A tryptophan on one of the target's helices lay at the center of this binding site, offering a broad aromatic ring among nonpolar and arginine side chains. The target was an acylphosphatase from an unclassified member of the Gemmatimonadota, possibly one domain of that protein, and the binder was a 92-residue minibinder. All structures and binding effects described here were predicted by computation, not measured.

Target sequence: MSLRCWIIRGRVQGVGFRWFVMREAQRLQLGGFACNLPDGSVEVVSQGPEAALEQLEERLRRGPSHARVDDIQQVQVPGELDIPRSFDIR

Starting binder: MSEEELEHAMFNLNDQIMSVLLPVSRSTKQKVFNILLDVEEKAKPKSIKEIFEKVIEALKKNGIPASIDKEGYLRIKAEGKDLVLAEVKAVQ

In silico complex, binder last:
């Protein structure tokens, strides 16, 4: 079980990106959440098997059809983050 | 509408529905997520109007009141809350 946090930049808000992430995370049986940030990026935090997290990252790079993913930055997870067992939009 | 435009409209609507449900319980959010996923996979709507119709029908069938108000905004009632999707509009 691993925990990853990504900051996703590009045209990623207002294009159904958080719904896309929630669908893919549920298909991979990953917990976590996706959140719109004030700077226009999307934060994705996810927990599960390393192989499933690698698959999720690959899907994030594609995004839904109307998104343009310019950059994905893996960042350190804040120390006391409450990670849902299901996947949520915040 | 192209398949890509219909996907965009569906994903954007579903994204906004899940966002407006922030104040409700996780179990209710999960129920709505499963309803929306089922519509996406099975309904295959051909217009924005059909997207809203199929989503509203599915929510109501599962005991979640939903309607379009007179200004064209989707309203969902859950856990005693009246939730309005102000950022998307049902079009004719």
């Amino acid at each position: 079980m691993s925990l990853r946090c990504w900051i996703i930049r590009g045209r990623v808000q207002g294009v159904g990106f958080r719904w896309f992430v929630m669908r893919e995370a549920q298909r991979l049986q990953l917990g976590g959440f996706a959140c719109n940030l004030p700077d226009g990026s999307v934060e994705v935090v996810s927990q599960g098997p390393e192989a499933a997290l690698e698959q999720l990252e690959e899907r994030l790079r594609r995004g839904p059809s109307h998104a343009r993913v310019d950059d994905i930055q893996q960042v350190q997870v804040p120390g006391e983050l409450d990670i849902p067992r299901s996947f949520d939009i915040r | 509408m192209s398949e890509e435009e219909l996907e965009h409209a569906m994903f954007n609507l579903n994204d906004q529905i899940m966002s407006v449900l922030l104040p409700v319980s996780r179990s209710t959010k999960q129920k709505v997520f499963n309803i929306l996923l089922d519509v996406e996979e099975k309904a295959k709507p051909k217009s924005i109007k059909e997207i809203f119709e199929k989503v509203i029908e599915a929510l109501k069938k599962n005991g979640i009141p939903a309607s379009i108000d007179k200004e064209g905004y989707l309203r969902i009632k859950a856990e005693g809350k009246d939730l309005v999707l102000a950022e998307v509009k049902a079009v004719q």

Two binder helices formed the starting interface. F11, N14 and M18 from the first and F33, L36 and E40 from the second surrounded that tryptophan, the target's W19. Binder D15 formed a salt bridge with target R18 and hydrogen bonds to the backbone of R18 and W19. Each variant was made from the best design so far, called the reference, and compared with it. All replacements were in the binder.

The first variant was H8F+R26Q+E87R. H8 had rested against target V15 and H66, R26 had touched target P84 near the like-charged R90, and E87 had no lasting target contact. This variant ranked far worse. F8 kept the histidine's partners, the new glutamine hydrogen-bonded to target S86, and R87 stayed out of contact. Losing the histidine's polar ring may have mattered, but the three replacements could not be separated.

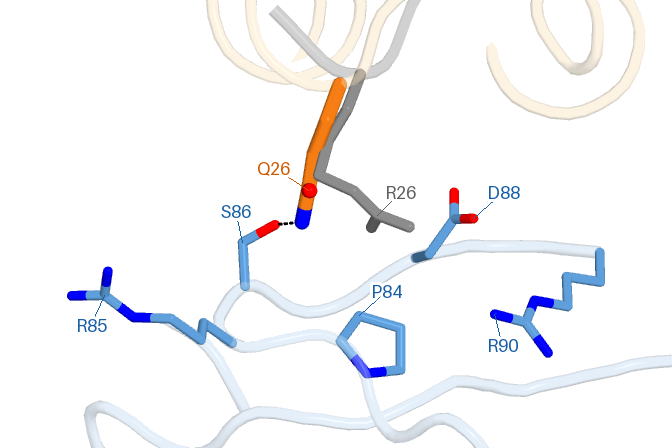
R26Q with target P84, R85, S86, D88 and R90, showing the old side chain in gray, the new one in orange and target residues in blue. Only one of the repeated predictions is pictured each time, with dashes for its possible hydrogen bonds; the text counts only contacts that most of the models share.

N12V changed a first-helix asparagine that only grazed the target loop G14, V15 and G16. The variant was expected to be a stronger binder, and it became the reference. V12 settled against target V15, while binder E4 gained contact with target S65 and binder E7 lost its hydrogen bond there. A small nonpolar side chain probably suited the neighboring valine better than an amide did.

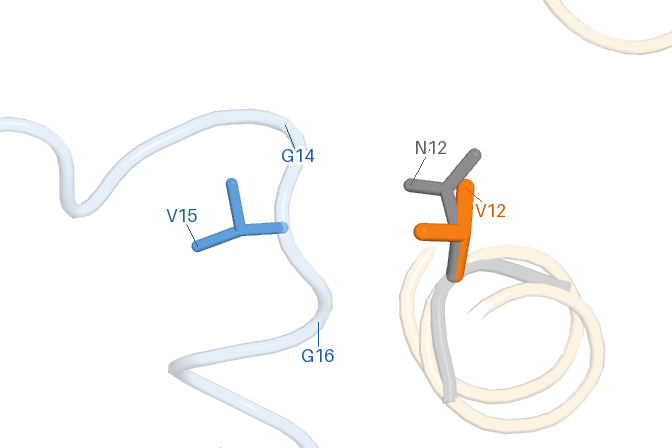
N12V beside target G14, V15 and G16.

In H8N+V12N+R26L, the original residues had touched target V15 and H66 (H8), V15 (V12) and P84 (R26). The combination ranked far worse. N8 retained only H66, N12 merely brushed the loop, and L26 lay against target D88. Uncovering V15 from two sides was a plausible cost, as was placing leucine beside a carboxylate.

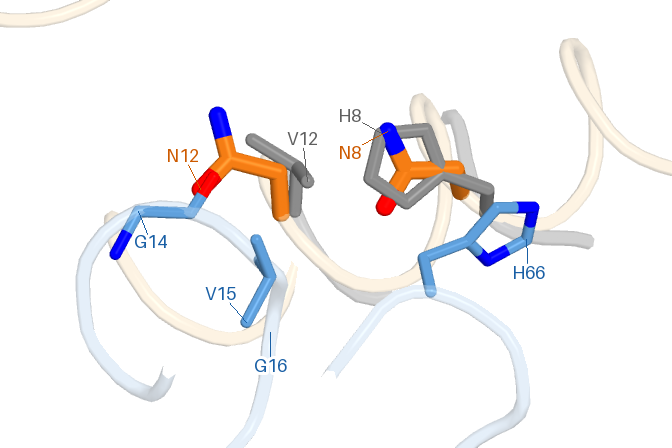
H8N and V12N with target G14, V15, G16 and H66.

S19P replaced a first-helix serine in marginal contact with target R18 and I89. A much weaker binder was predicted. The variant could not be placed reliably on the target, so its contacts were unknown. Proline lacks the backbone NH needed for helical hydrogen bonding and may have distorted the helix carrying binder D15 and M18.

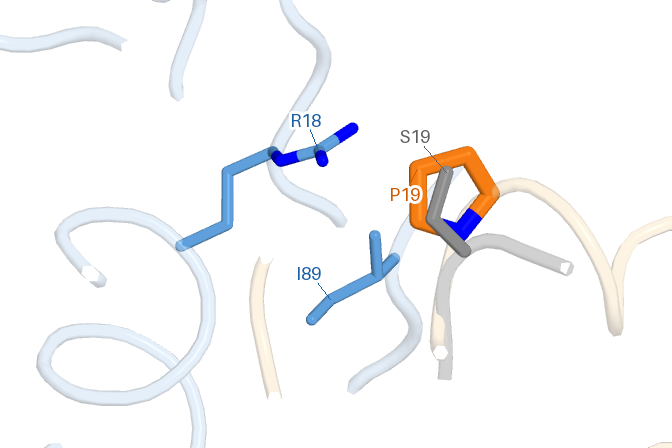
S19P near target R18 and I89, with the variant laid onto the earlier design's pose.

V12N+L74M+A90L changed the valine facing target V15, along with a strand residue and a loop residue that had no regular target contact. The ranking was essentially unchanged. N12 again only skimmed the loop, and M74 and L90 stayed off the interface. Binder E7 recovered its hydrogen bond to target S65, and binder R26 reached target S86. These gains may have offset losing the valine, whose advantage apparently depended on context.

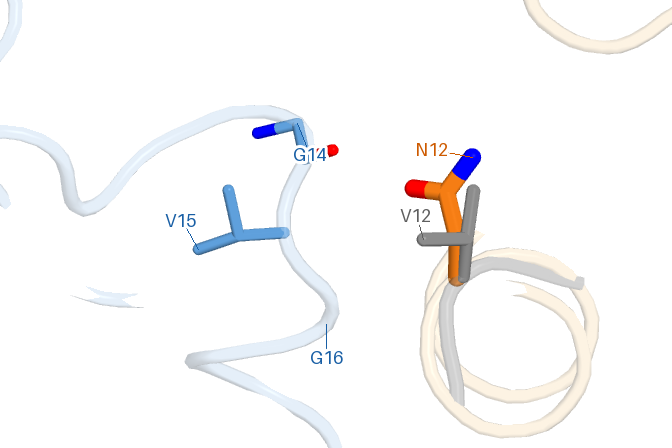
V12N next to target G14, V15 and G16.

F11N exchanged a ring that had lain against target W19, F20, R23 and P64. It ranked about level with the reference. N11 kept contact with W19 and hydrogen-bonded to R23, while binder E40 added packing against W19. These interactions perhaps made up for the lost aromatic surface.

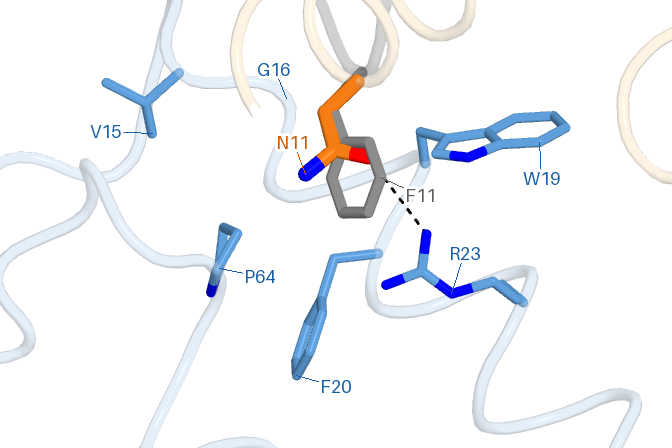
F11N among target V15, G16, W19, F20, R23 and P64.

Next came V12N+E40Q+K89R. V12 had touched target V15, E40 had a hydrogen bond to target W19 and a salt bridge with target R23, and K89 had no stable target partner. The result was expected to be a weaker binder. Q40 still hydrogen-bonded to W19 but lost R23, N12 gave up the close fit to V15, and R89 found no partner. Since V12N had been tolerated in another combination, the missing salt bridge was a reasonable but unproven suspect.

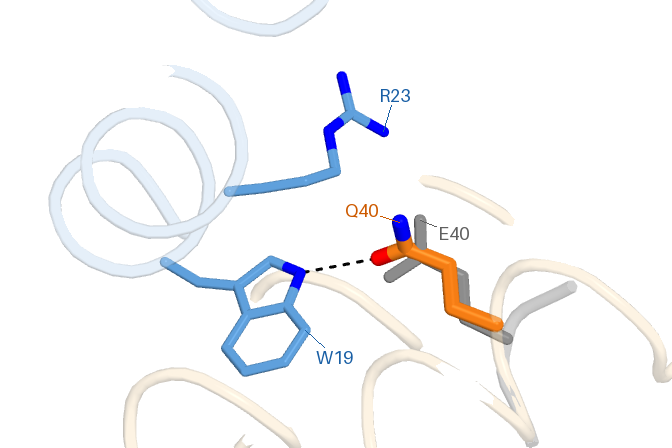
E40Q with target W19 and R23.

F11Y added a hydroxyl to the ring contacting target W19, F20, R23 and P64. Predicted binding stayed about the same. Y11 preserved those contacts and hydrogen-bonded to R23. An exposed arginine is already well served by water, which may explain why the extra bond brought no clear gain.

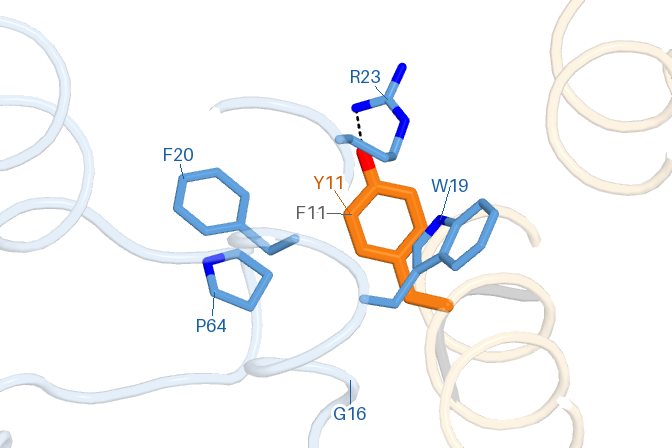
F11Y with target G16, W19, F20, R23 and P64.

A90L, now tested alone, enlarged a loop residue that did not engage the target. The ranking hardly moved. The leucine made no consistent contact either, so its added nonpolar surface presumably had nothing on the target to cover.

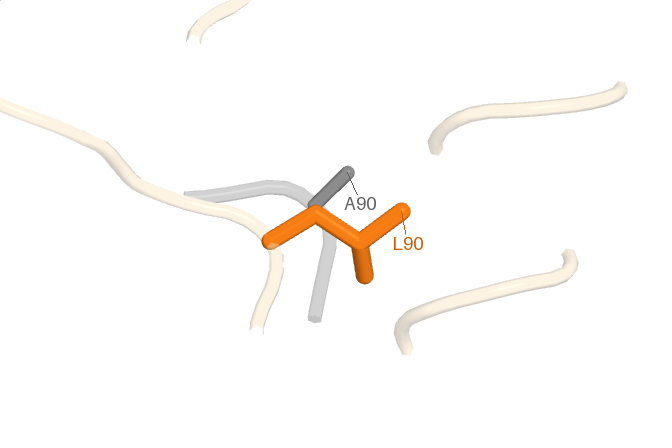
A90L, with no target residue close enough to be drawn.

F11Y+K29S+Q30N combined the ring replacement beside target W19 with two on the second helix. K29 had formed a salt bridge with target D88, and Q30 had lightly touched target Q26 and S86. This variant ranked worse. Y11 again bonded to target R23, but S29 lost contact and N30 only grazed S86. Because F11Y alone had been neutral, the shortened side chains were the likelier cause, even though binder R26 took over a salt bridge with D88.

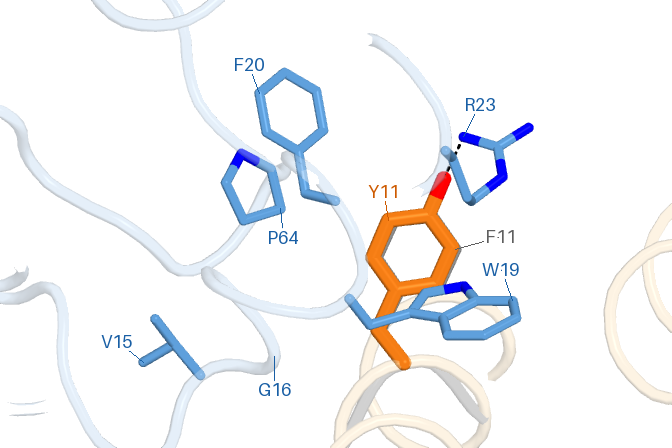
F11Y surrounded by target V15, G16, W19, F20, R23 and P64.

In F11A+R26E+K54R, F11 had covered target W19, F20, R23 and P64, R26 had touched target P84, and K54 sat on the third helix without a steady target partner. The variant ranked much like the reference. A11 made only faint contact with target G16 and W19, as did E26 with target P84 and S86, and R54 made none that lasted. Binder N34 gained a hydrogen bond to target Q26. Either the ring was dispensable or other changes compensated for it.

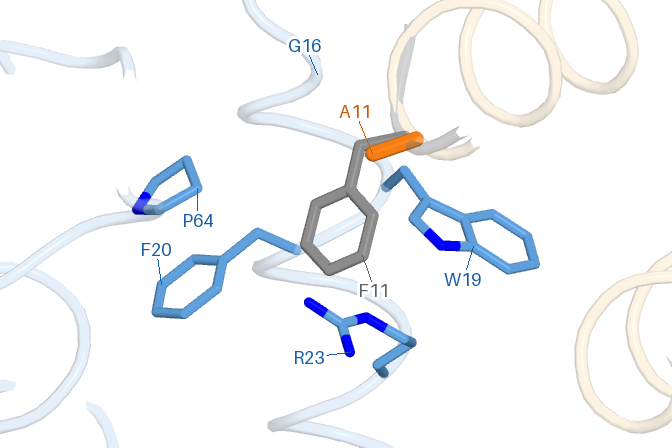
F11A facing target G16, W19, F20, R23 and P64.

F11Y+R26E+L74M changed the same ring beside target W19, the arginine against target P84, and a strand leucine away from the interface. This combination was expected to be a stronger binder and became the reference. Y11 kept the ring contacts and bonded to target R23. E26 hydrogen-bonded to target S86, although it lay near the like-charged D88, and M74 remained out of contact. Each replacement had appeared in a variant with an unchanged ranking, so none could take the credit alone. The two hydrogen bonds may have helped together.

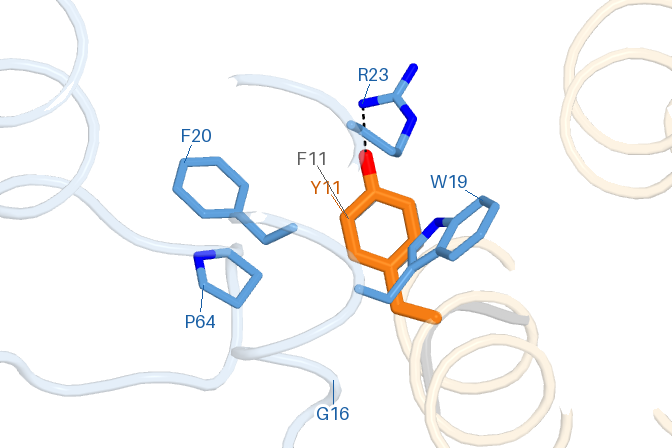
F11Y alongside target G16, W19, F20, R23 and P64.

H8W+Y11N+L22V altered three first-helix residues. H8 had touched target V15 and H66, Y11 the patch of target W19, F20, R23 and P64, and L22 target R90. It ranked far worse than the new reference. W8 kept the same partners, N11 retained only W19, and V22 scarcely reached target I89 and R90. Asparagine at 11 had been tolerated earlier, whereas every variant replacing H8 had fared very poorly. That suggested a preference for histidine, although no variant changed it alone and the shorter V22 could also have contributed.

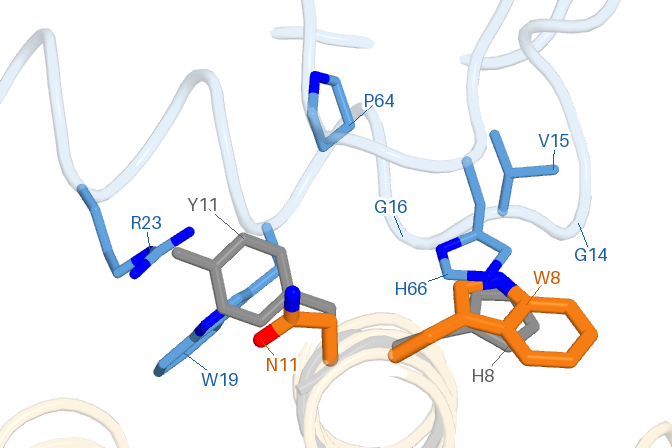
Y11N and H8W with target G14, V15, G16, W19, R23, P64 and H66.

V24R changed a residue in the loop between the two interface helices, with no persistent target contact. A weaker binder was expected. R24 did not engage the target either, yet binder D15 lost its packing against target W19, binder F33 its contact with target R23, and binder Q30 a hydrogen bond to target Q26. The loop may have helped position the helices.

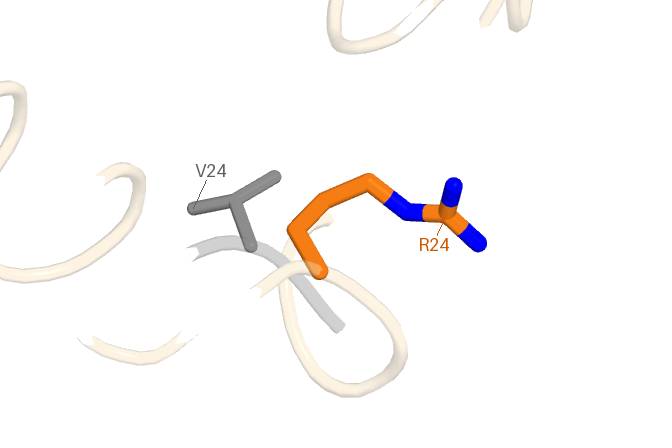
V24R, with no target residue near enough to show.

P23K replaced the adjacent loop proline, likewise without a regular target partner. It ranked worse. K23 gained no contact, and the same interactions of binder D15, Q30 and F33 disappeared. Removing proline's rigidity may have loosened the turn. Alternatively, added positive charge in this loop may have been unfavorable near an arginine-rich site.

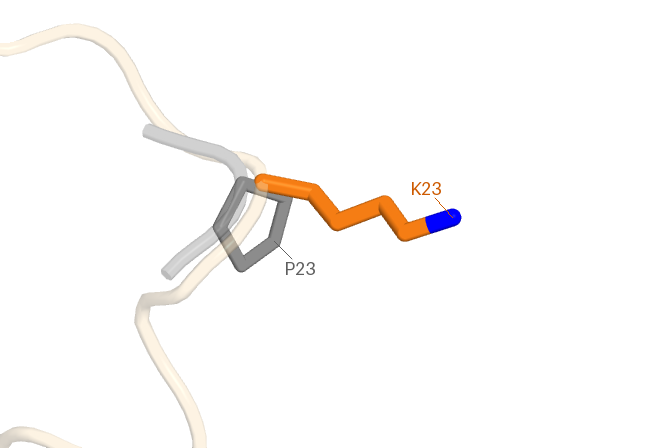
P23K, with no target residue within drawing range.

M10Q changed a first-helix methionine that had no sustained target contact. There was no appreciable change in ranking. Q10 also stayed off the interface, which probably explained the tolerance, and a new salt bridge between binder E41 and target R23 brought no evident benefit.

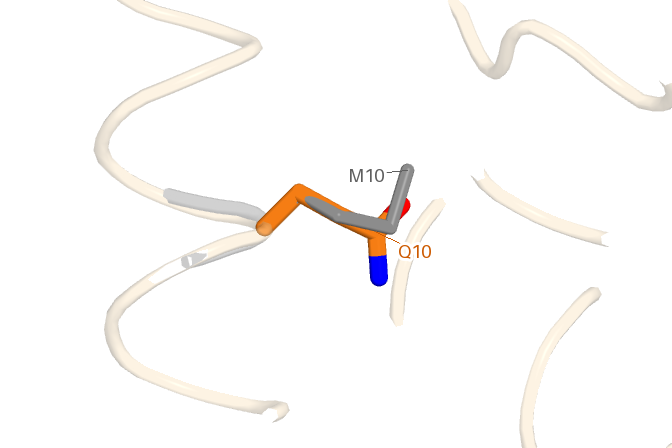
M10Q, with no target residue close enough to appear.

The best design overall therefore carried F11Y+N12V+R26E+L74M. It ranked better than the starting binder, and its interface was predicted with confidence.

Final binder: MSEEELEHAMYVLNDQIMSVLLPVSESTKQKVFNILLDVEEKAKPKSIKEIFEKVIEALKKNGIPASIDKEGYMRIKAEGKDLVLAEVKAVQ

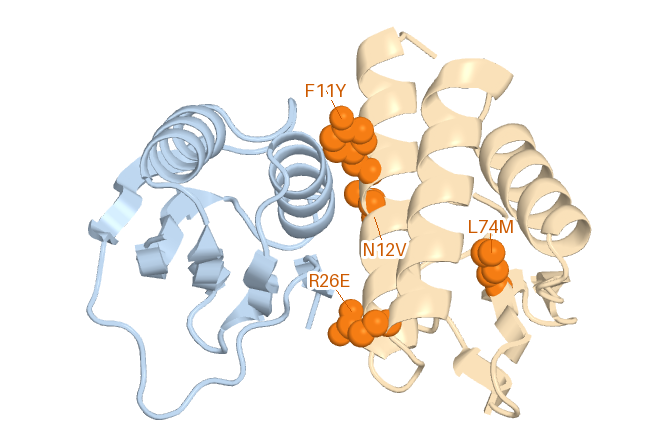
The whole final complex, with the target in pale blue, the binder in pale orange and the side chains that differ from the start as orange spheres.

The predictions favored a binder that enclosed target W19 and its neighbors between two helices. Nonpolar M18, F33 and L36 supplied much of that cover, and D15 anchored the target's R18 and nearby backbone, though none of these was varied. Near target V15, the preferred binder residues were histidine at 8 and a small nonpolar side chain at 12. Position 11 was tolerant, with tyrosine favored in combination with glutamate at 26 and methionine at 74. Charge pairing also appeared useful, with an acid at binder 40 for target R23 and lysine at binder 29 for target D88, although both were tested only in combinations. The predictions argued against proline within the first helix, against placing basic residues at loop positions 23 and 24, and, less certainly, against shortening the side chains at 22, 29 and 30.